Holo-[acyl-carrier-protein] synthase is the bacterial enzyme that attaches a phosphopantetheine arm to acyl carrier protein.

Target sequence: MICGLGIDLVEISRIEQMLARWPERFVQRVFTPEEIALCESRGNRAAAFAARFAAKEAFSKALGTGVDKNFSWKDFAVHNHENGRPQPALSSRLAKRLQGTAVHVSLSHSDHYATAVVILEKTAWKI

Starting binder, 66 residues: SMSPWDIAQEGLQLFKQGKEDEGVQRAIELDPADVFDFMLAKPDPDKALKWFERFDKAKKEYDANQ

Backbone model:
């Protein structure tokens, strides 16, 4: 049963501004070390960061709260599977709260925008 | 009492109304990390970014004088 859905769209130029103005503060505050390593390895690092920023915002919407005073940027991250597919990662706090809930993420970008979709899905009933 | 984000929201609102110094001073006791998170979350980033730049400079001076 789908119990949450969020979508977000981010201008890549906004992320470029954050990276230019506060490169360490922005990157270290918002992204996990694993996310940083992945984004820094990409040819278009701004788009990679923008997609993951959009994913964190989409996740907050899927929870029903949006980005607010109780949101923590690192509670939701997007790593890579061994096959290169995006893999959602939850902090220990969120993993405990969302026990029994599957999290799905998809990322995309154009030249100017990055987008992310997050779906929360309750696991099937046991027999 | 008011949360850090509620205080930051008041500060940004004052800044948008042209009460720029008051808007910066409203947030001056807050943790800069909380103000940065708040700025990042705003849908109108131009005003929030300008407010944060003024806040960040003022906060460094404020903390140095504590």
């Amino acid at each position: 049963m789908i119990c949450g859905l969020g979508i977000d769209l981010v201008e890549i130029s906004r992320i470029e501004q954050m990276l230019a103005r506060w490169p360490e503060r922005f990157v270290q505050r918002v992204f996990t070390p694993e996310e940083i390593a992945l984004c820094e390895s990409r040819g278009n690092r701004a788009a990679a960061f923008a997609a993951r920023f959009a994913a964190k915002e989409a996740f907050s919407k899927a929870l029903g709260t949006g980005v607010d005073k109780n949101f923590s940027w690192k509670d939701f991250a997007v790593h890579n599977h061994e096959n290169g597919r995006p893999q959602p990662a939850l902090s220990s706090r969120l993993a405990k709260r969302l026990q029994g809930t599957a999290v799905h993420v998809s990322l995309s970008h154009s030249d100017h925008y990055a987008t992310a979709v997050v779906i929360l899905e309750k696991t099937a009933w046991k027999i | 009492s008011m949360s850090p984000w509620d205080i930051a929201q008041e500060g940004l609102q004052l800044f948008k109304q042209g009460k720029e110094d008051e808007g910066v001073q409203r947030a001056i006791e807050l943790d800069p990390a909380d103000v940065f998170d708040f700025m990042l979350a705003k849908p109108d980033p131009d005003k929030a970014l300008k407010w944060f730049e003024r806040f960040d400079k003022a906060k460094k001076e404020y903390d140095a004088n504590q």

The site on the target combines hydrophobic side chains, including M18, W22, F26, F53 and W73, with the positively charged R14, R21, R25 and R29. A loop contributes V67, D68 and K69. The binder meets this surface with its first, third and fourth helices.

All structures and outcomes here are computed predictions, not measurements. Each variant is built on, and compared with, the best design so far, called the reference.

Does D34Y/F36E increase predicted binding, decrease it or leave it unchanged?

Result: It decreases sharply. In the binder's third helix, F36 lies against target W22, R25, F26 and R29, while D34 has no consistent partner. The variant cannot be placed reliably on the target. A charge replacing a ring beside aromatic residues is a plausible cause, but neither substitution is tested alone.

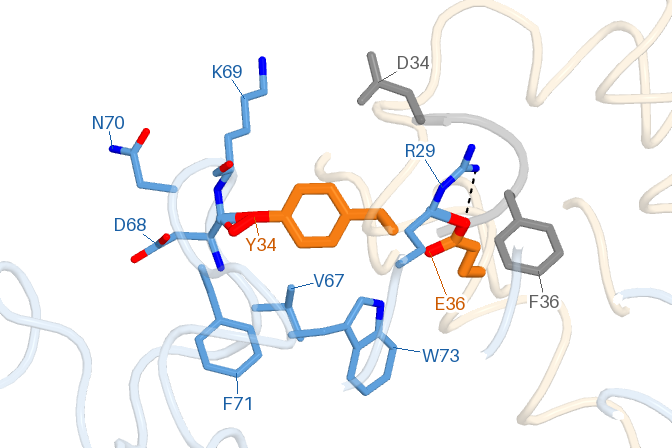
D34Y/F36E is shown with old side chains in gray, new ones in orange and target residues, including R29, V67 and W73, in blue. Only one of the repeated predictions is pictured each time, with dashes for its possible hydrogen bonds; the description keeps to bonds found in a majority of the models.

Is I7L/E53K deleterious to predicted binding?

Result: Yes, it is deleterious. Position 7, in the binder's first helix, makes no lasting contact either way. E53, in the fourth, touches target R21 and W22 and forms a salt bridge with R21, whereas lysine only grazes both. Reversing the charge beside an arginine is the likelier culprit.

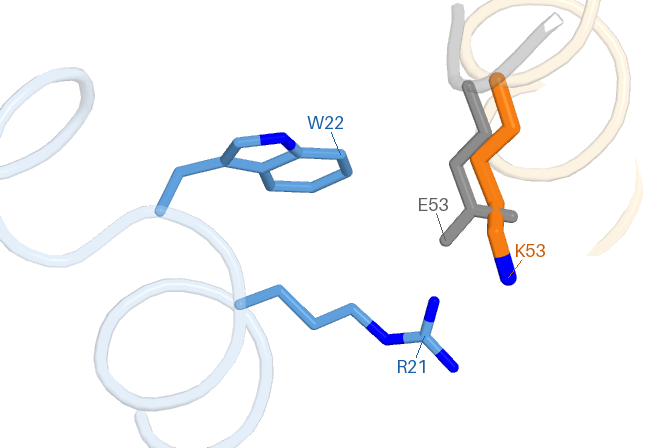
E53K is shown with target R21 and W22.

Is E53H likely to harm binding?

Result: Yes, the prediction is worse. Histidine loses the salt bridge to target R21 and hardly reaches W22. Since histidine is mostly neutral, this suggests that losing the glutamate is costly even without a charge reversal.

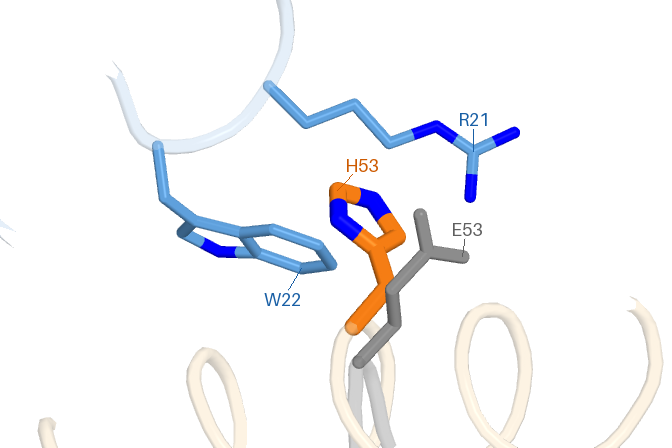
E53H appears beside target R21 and W22.

Suppose I need a binder at least as good as the reference. Does P45W clear that bar?

Result: Yes, it is predicted to surpass it. Proline, early in the binder's fourth helix, only brushes target R14. Tryptophan rests against both R14 and M18, probably covering surface that proline leaves exposed. An unfavorable approach of binder K60 to target R25 also disappears. P45W is carried forward.

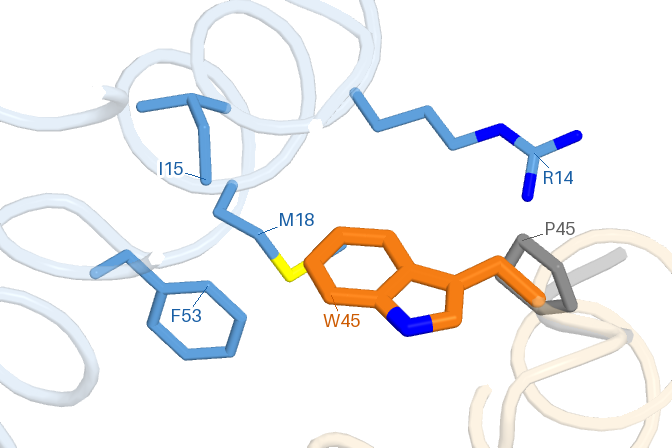
P45W is shown with target R14, I15, M18 and F53.

Does S3T raise predicted binding, lower it or leave it unchanged?

Result: It is essentially unchanged. Serine and threonine in this binder loop both make only glancing contact with target K69, so the extra methyl group seems to add little. The reference keeps S3.

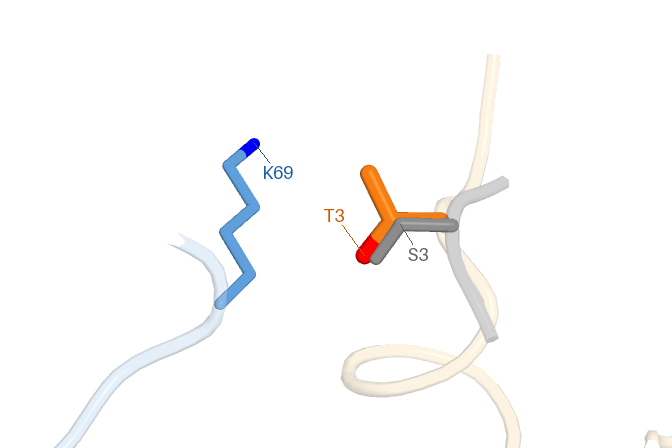
S3T appears beside target K69.

Is L40F deleterious to modelled binding?

Result: Yes, severely. L40, in the binder's third helix, nestles against target M18, F26 and W73. Phenylalanine keeps these partners and adds target F53, so the contacts alone do not explain the loss. The larger, rigid ring may fit the pocket poorly.

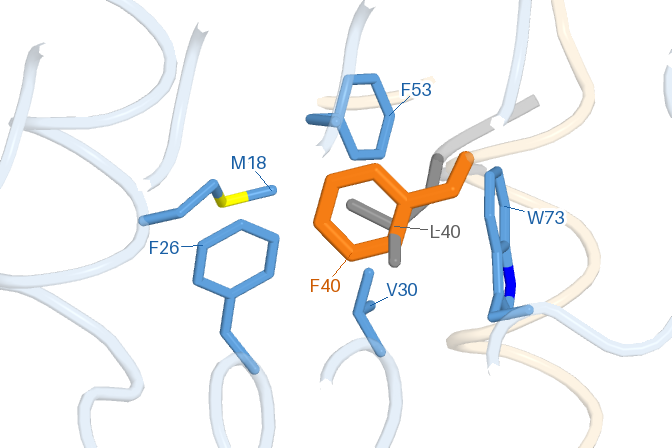
L40F is shown among target M18, F26, V30, F53 and W73.

Is F36M likely to be harmful to binding?

Result: No, it is predicted to be beneficial. Methionine retains target W22, R25 and F26 and exchanges R29 for M18. Nearby, binder A33 now meets target R29, binder D34 forms a salt bridge with that arginine, and binder M39 reaches target M18. A flexible hydrophobic chain may let the third helix settle more snugly. F36M joins P45W in the reference.

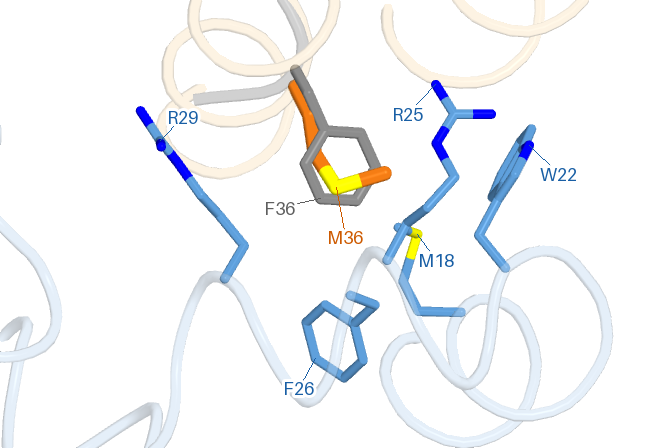
F36M is shown with target M18, W22, R25, F26 and R29.

Does F52H at least equal the reference?

Result: No, its predicted binding falls far short. F52, in the binder's fourth helix, leans on target W22. Histidine keeps that contact and adds hydrogen bonds to target R21, but the binder shifts. Its A33 and D34 lose target R29, and its M36 loses target M18. The new bonds apparently cannot repay that disruption.

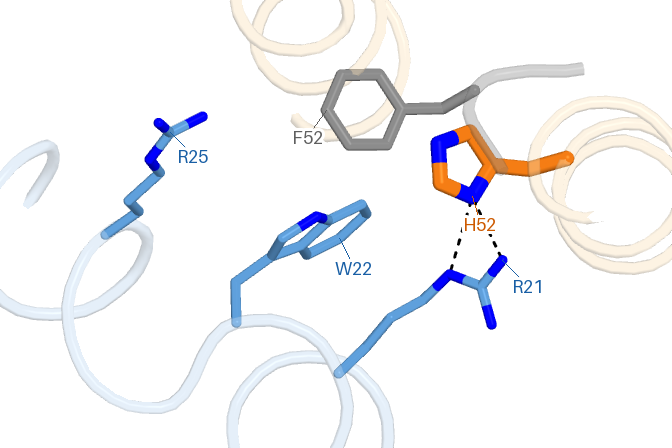
F52H appears with target R21, W22 and R25.

Is predicted binding increased, decreased or unchanged by W5Y?

Result: Decreased. W5, in the binder's first helix, lies across target V67, D68 and K69. Tyrosine has no stable hold there, and binder A41 also loses target V67, although binder L49 gains target Q17. The smaller ring probably cannot span the loop as tryptophan does.

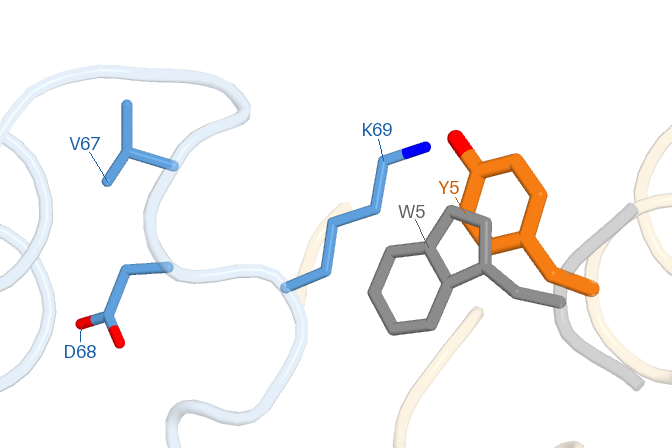
W5Y is shown with target V67, D68 and K69.

Is M39Q/F52A deleterious to predicted binding?

Result: Yes, strongly. Binder M39 contacts target M18, whereas glutamine only skims M18 and W22. Alanine at binder position 52 still touches target W22 but offers much less surface. The salt bridge from binder D34 to target R29 also goes. Reduced hydrophobic contact is a reasonable explanation, though the two substitutions' shares cannot be separated.

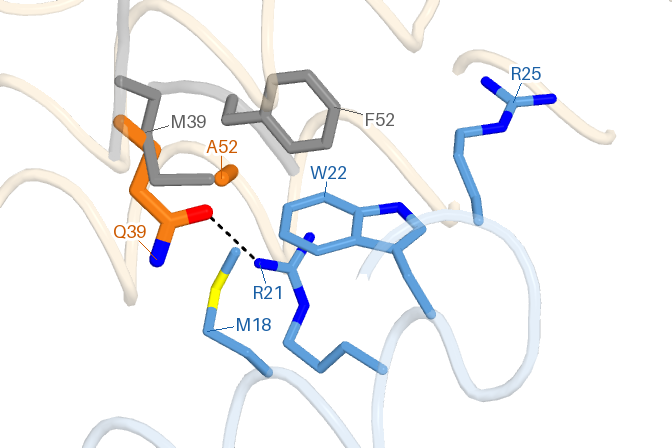
M39Q/F52A appears with target M18, R21, W22 and R25.

Is W45F likely to hurt binding?

Result: No, it is predicted to be neutral. In the current reference, binder W45 contacts target R14, M18 and F53. Phenylalanine retains R14 and M18, suggesting that those are the partners that matter. W45 stays.

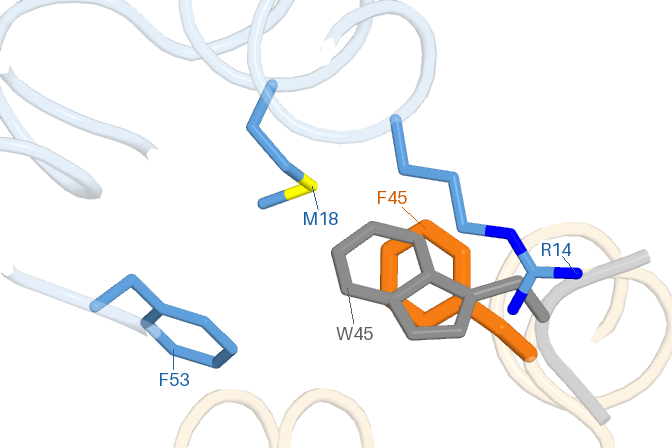
W45F is shown with target R14, M18 and F53.

Does A33D clear the bar set by the reference?

Result: Yes, it roughly matches it in predicted binding. Aspartate keeps this third-helix position against target R29 and adds a salt bridge to target R25. Meanwhile, binder D56 loses its own bridge to that arginine, so the gain and loss may cancel. The reference keeps A33.

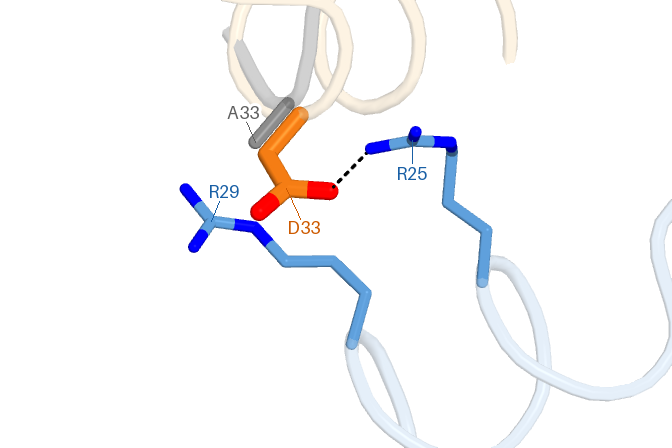
A33D appears beside target R25 and R29.

Does L40Y/A41V strengthen modelled binding, weaken it or leave it unchanged?

Result: It weakens it greatly. Binder L40 touches target M18, F26, F53 and W73, and tyrosine retains only F53 and W73. Valine at binder position 41 loses alanine's contact with target V67. The outcome echoes L40F and is consistent with a pocket unsuited to rings, but A41V may contribute too.

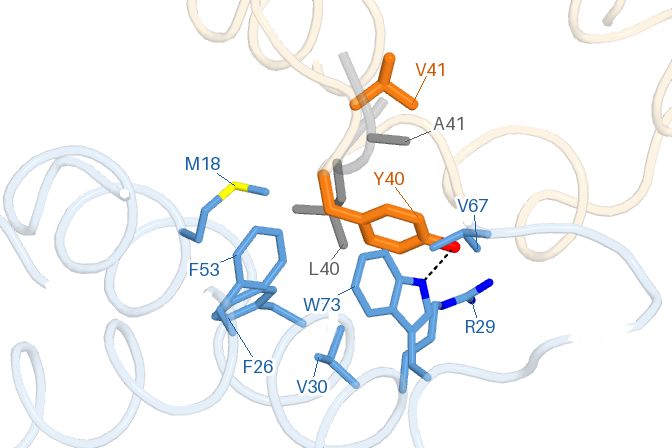
L40Y/A41V is shown with target residues including M18, F26, F53, V67 and W73.

Is E53L deleterious to predicted binding?

Result: Yes, by a wide margin. Leucine still lies against target R21 and W22 but cannot form glutamate's salt bridge. Binder D56 loses a hydrogen bond to target W22, while binder L40 gains a backbone hydrogen bond with target R14. Together with the lysine and histidine variants, this points to the negative charge as the important feature.

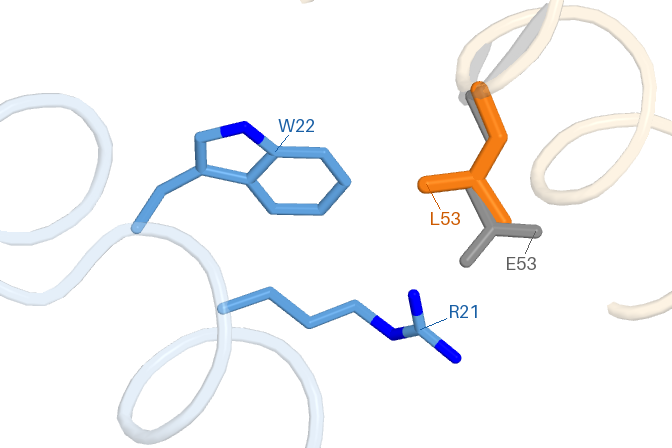
E53L is shown with target R21 and W22.

Is W5I/W45Y likely to be harmful to binding?

Result: Yes, it is predicted to be very harmful. Isoleucine gives up W5's hold on the target loop, leaving a faint contact with D68. Tyrosine at binder position 45 keeps target R14 but loses M18 and F53. Binder A33 and D34 also separate from target R29. Two parts of the interface suffer together, so neither substitution can take all the blame.

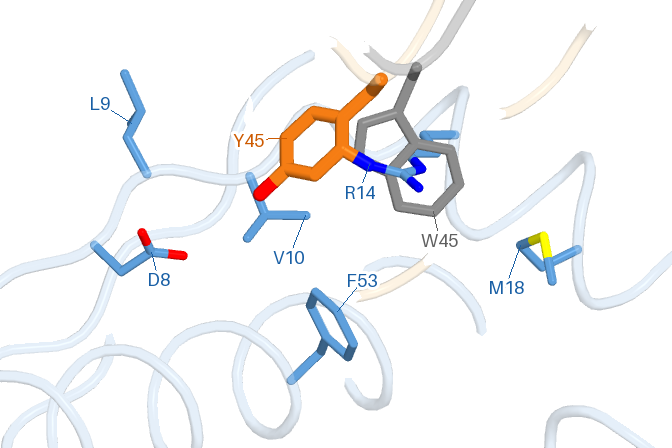
W45Y appears with target residues including R14, M18 and F53.

If I need to match the reference, is K42S/F52Y good enough?

Result: Yes, and it is predicted to do better. Position 42, in a binder loop, has no persistent target contact before or after. Tyrosine at position 52 preserves phenylalanine's contact with target W22 and adds a hydrogen bond to target R25. Binder D6 gains a salt bridge to target K69, and binder P32 and D56 settle against target R25 and W22, respectively. The tyrosine is the more obvious explanation, but it is not tested alone. Both substitutions are carried forward.

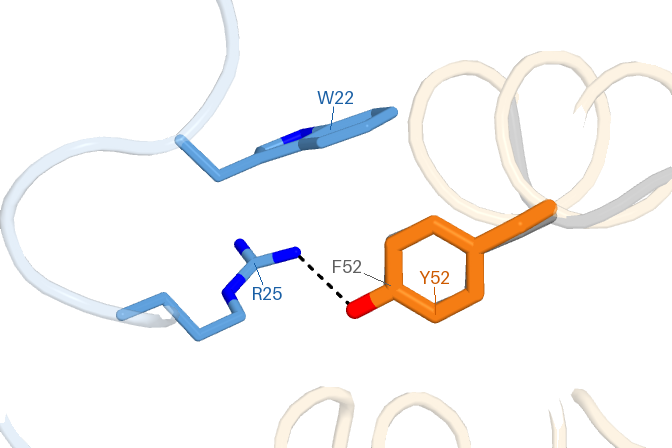
F52Y is shown with target W22 and R25.

The best design in the series carries F36M/K42S/P45W/F52Y. Its predicted binding ranks far above that of the start, and its interface is modelled with confidence.

Final sequence: SMSPWDIAQEGLQLFKQGKEDEGVQRAIELDPADVMDFMLASPDWDKALKWYERFDKAKKEYDANQ

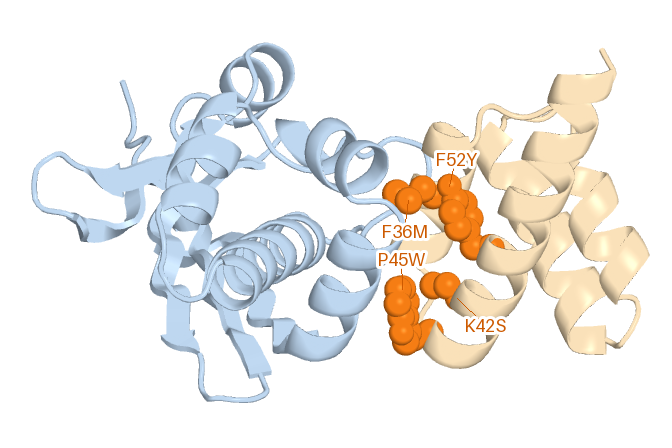
The final complex shows the target in pale blue and the binder in pale orange, with side chains that differ from the start as orange spheres.

For this target, the predictions favor hydrophobic, nonaromatic side chains along the binder's third helix. M36, M39 and L40 gather around target M18, with L40 also reaching target F26, F53 and W73. Phenylalanine does worse than methionine at position 36 and much worse than leucine at 40.

Rings are favored around that core. Binder position 5 prefers tryptophan against the target loop, and position 45 accepts tryptophan or phenylalanine against target R14 and M18. Position 52 suits phenylalanine or tyrosine beside target W22, with tyrosine present in the best design.

Acidic side chains complete the modelled interface. The best-supported pairing is binder E53 with target R21. Binder D34 and D37 also pair with target R29, binder D56 with target R25, and binder D6 with target K69.

The predictions argue against removing the acid at binder position 53, shrinking W5, placing a ring at 40 or putting histidine at 52. They also show no gain from a second acid beside target R25. New contacts look most useful when the surrounding packing and salt bridges survive.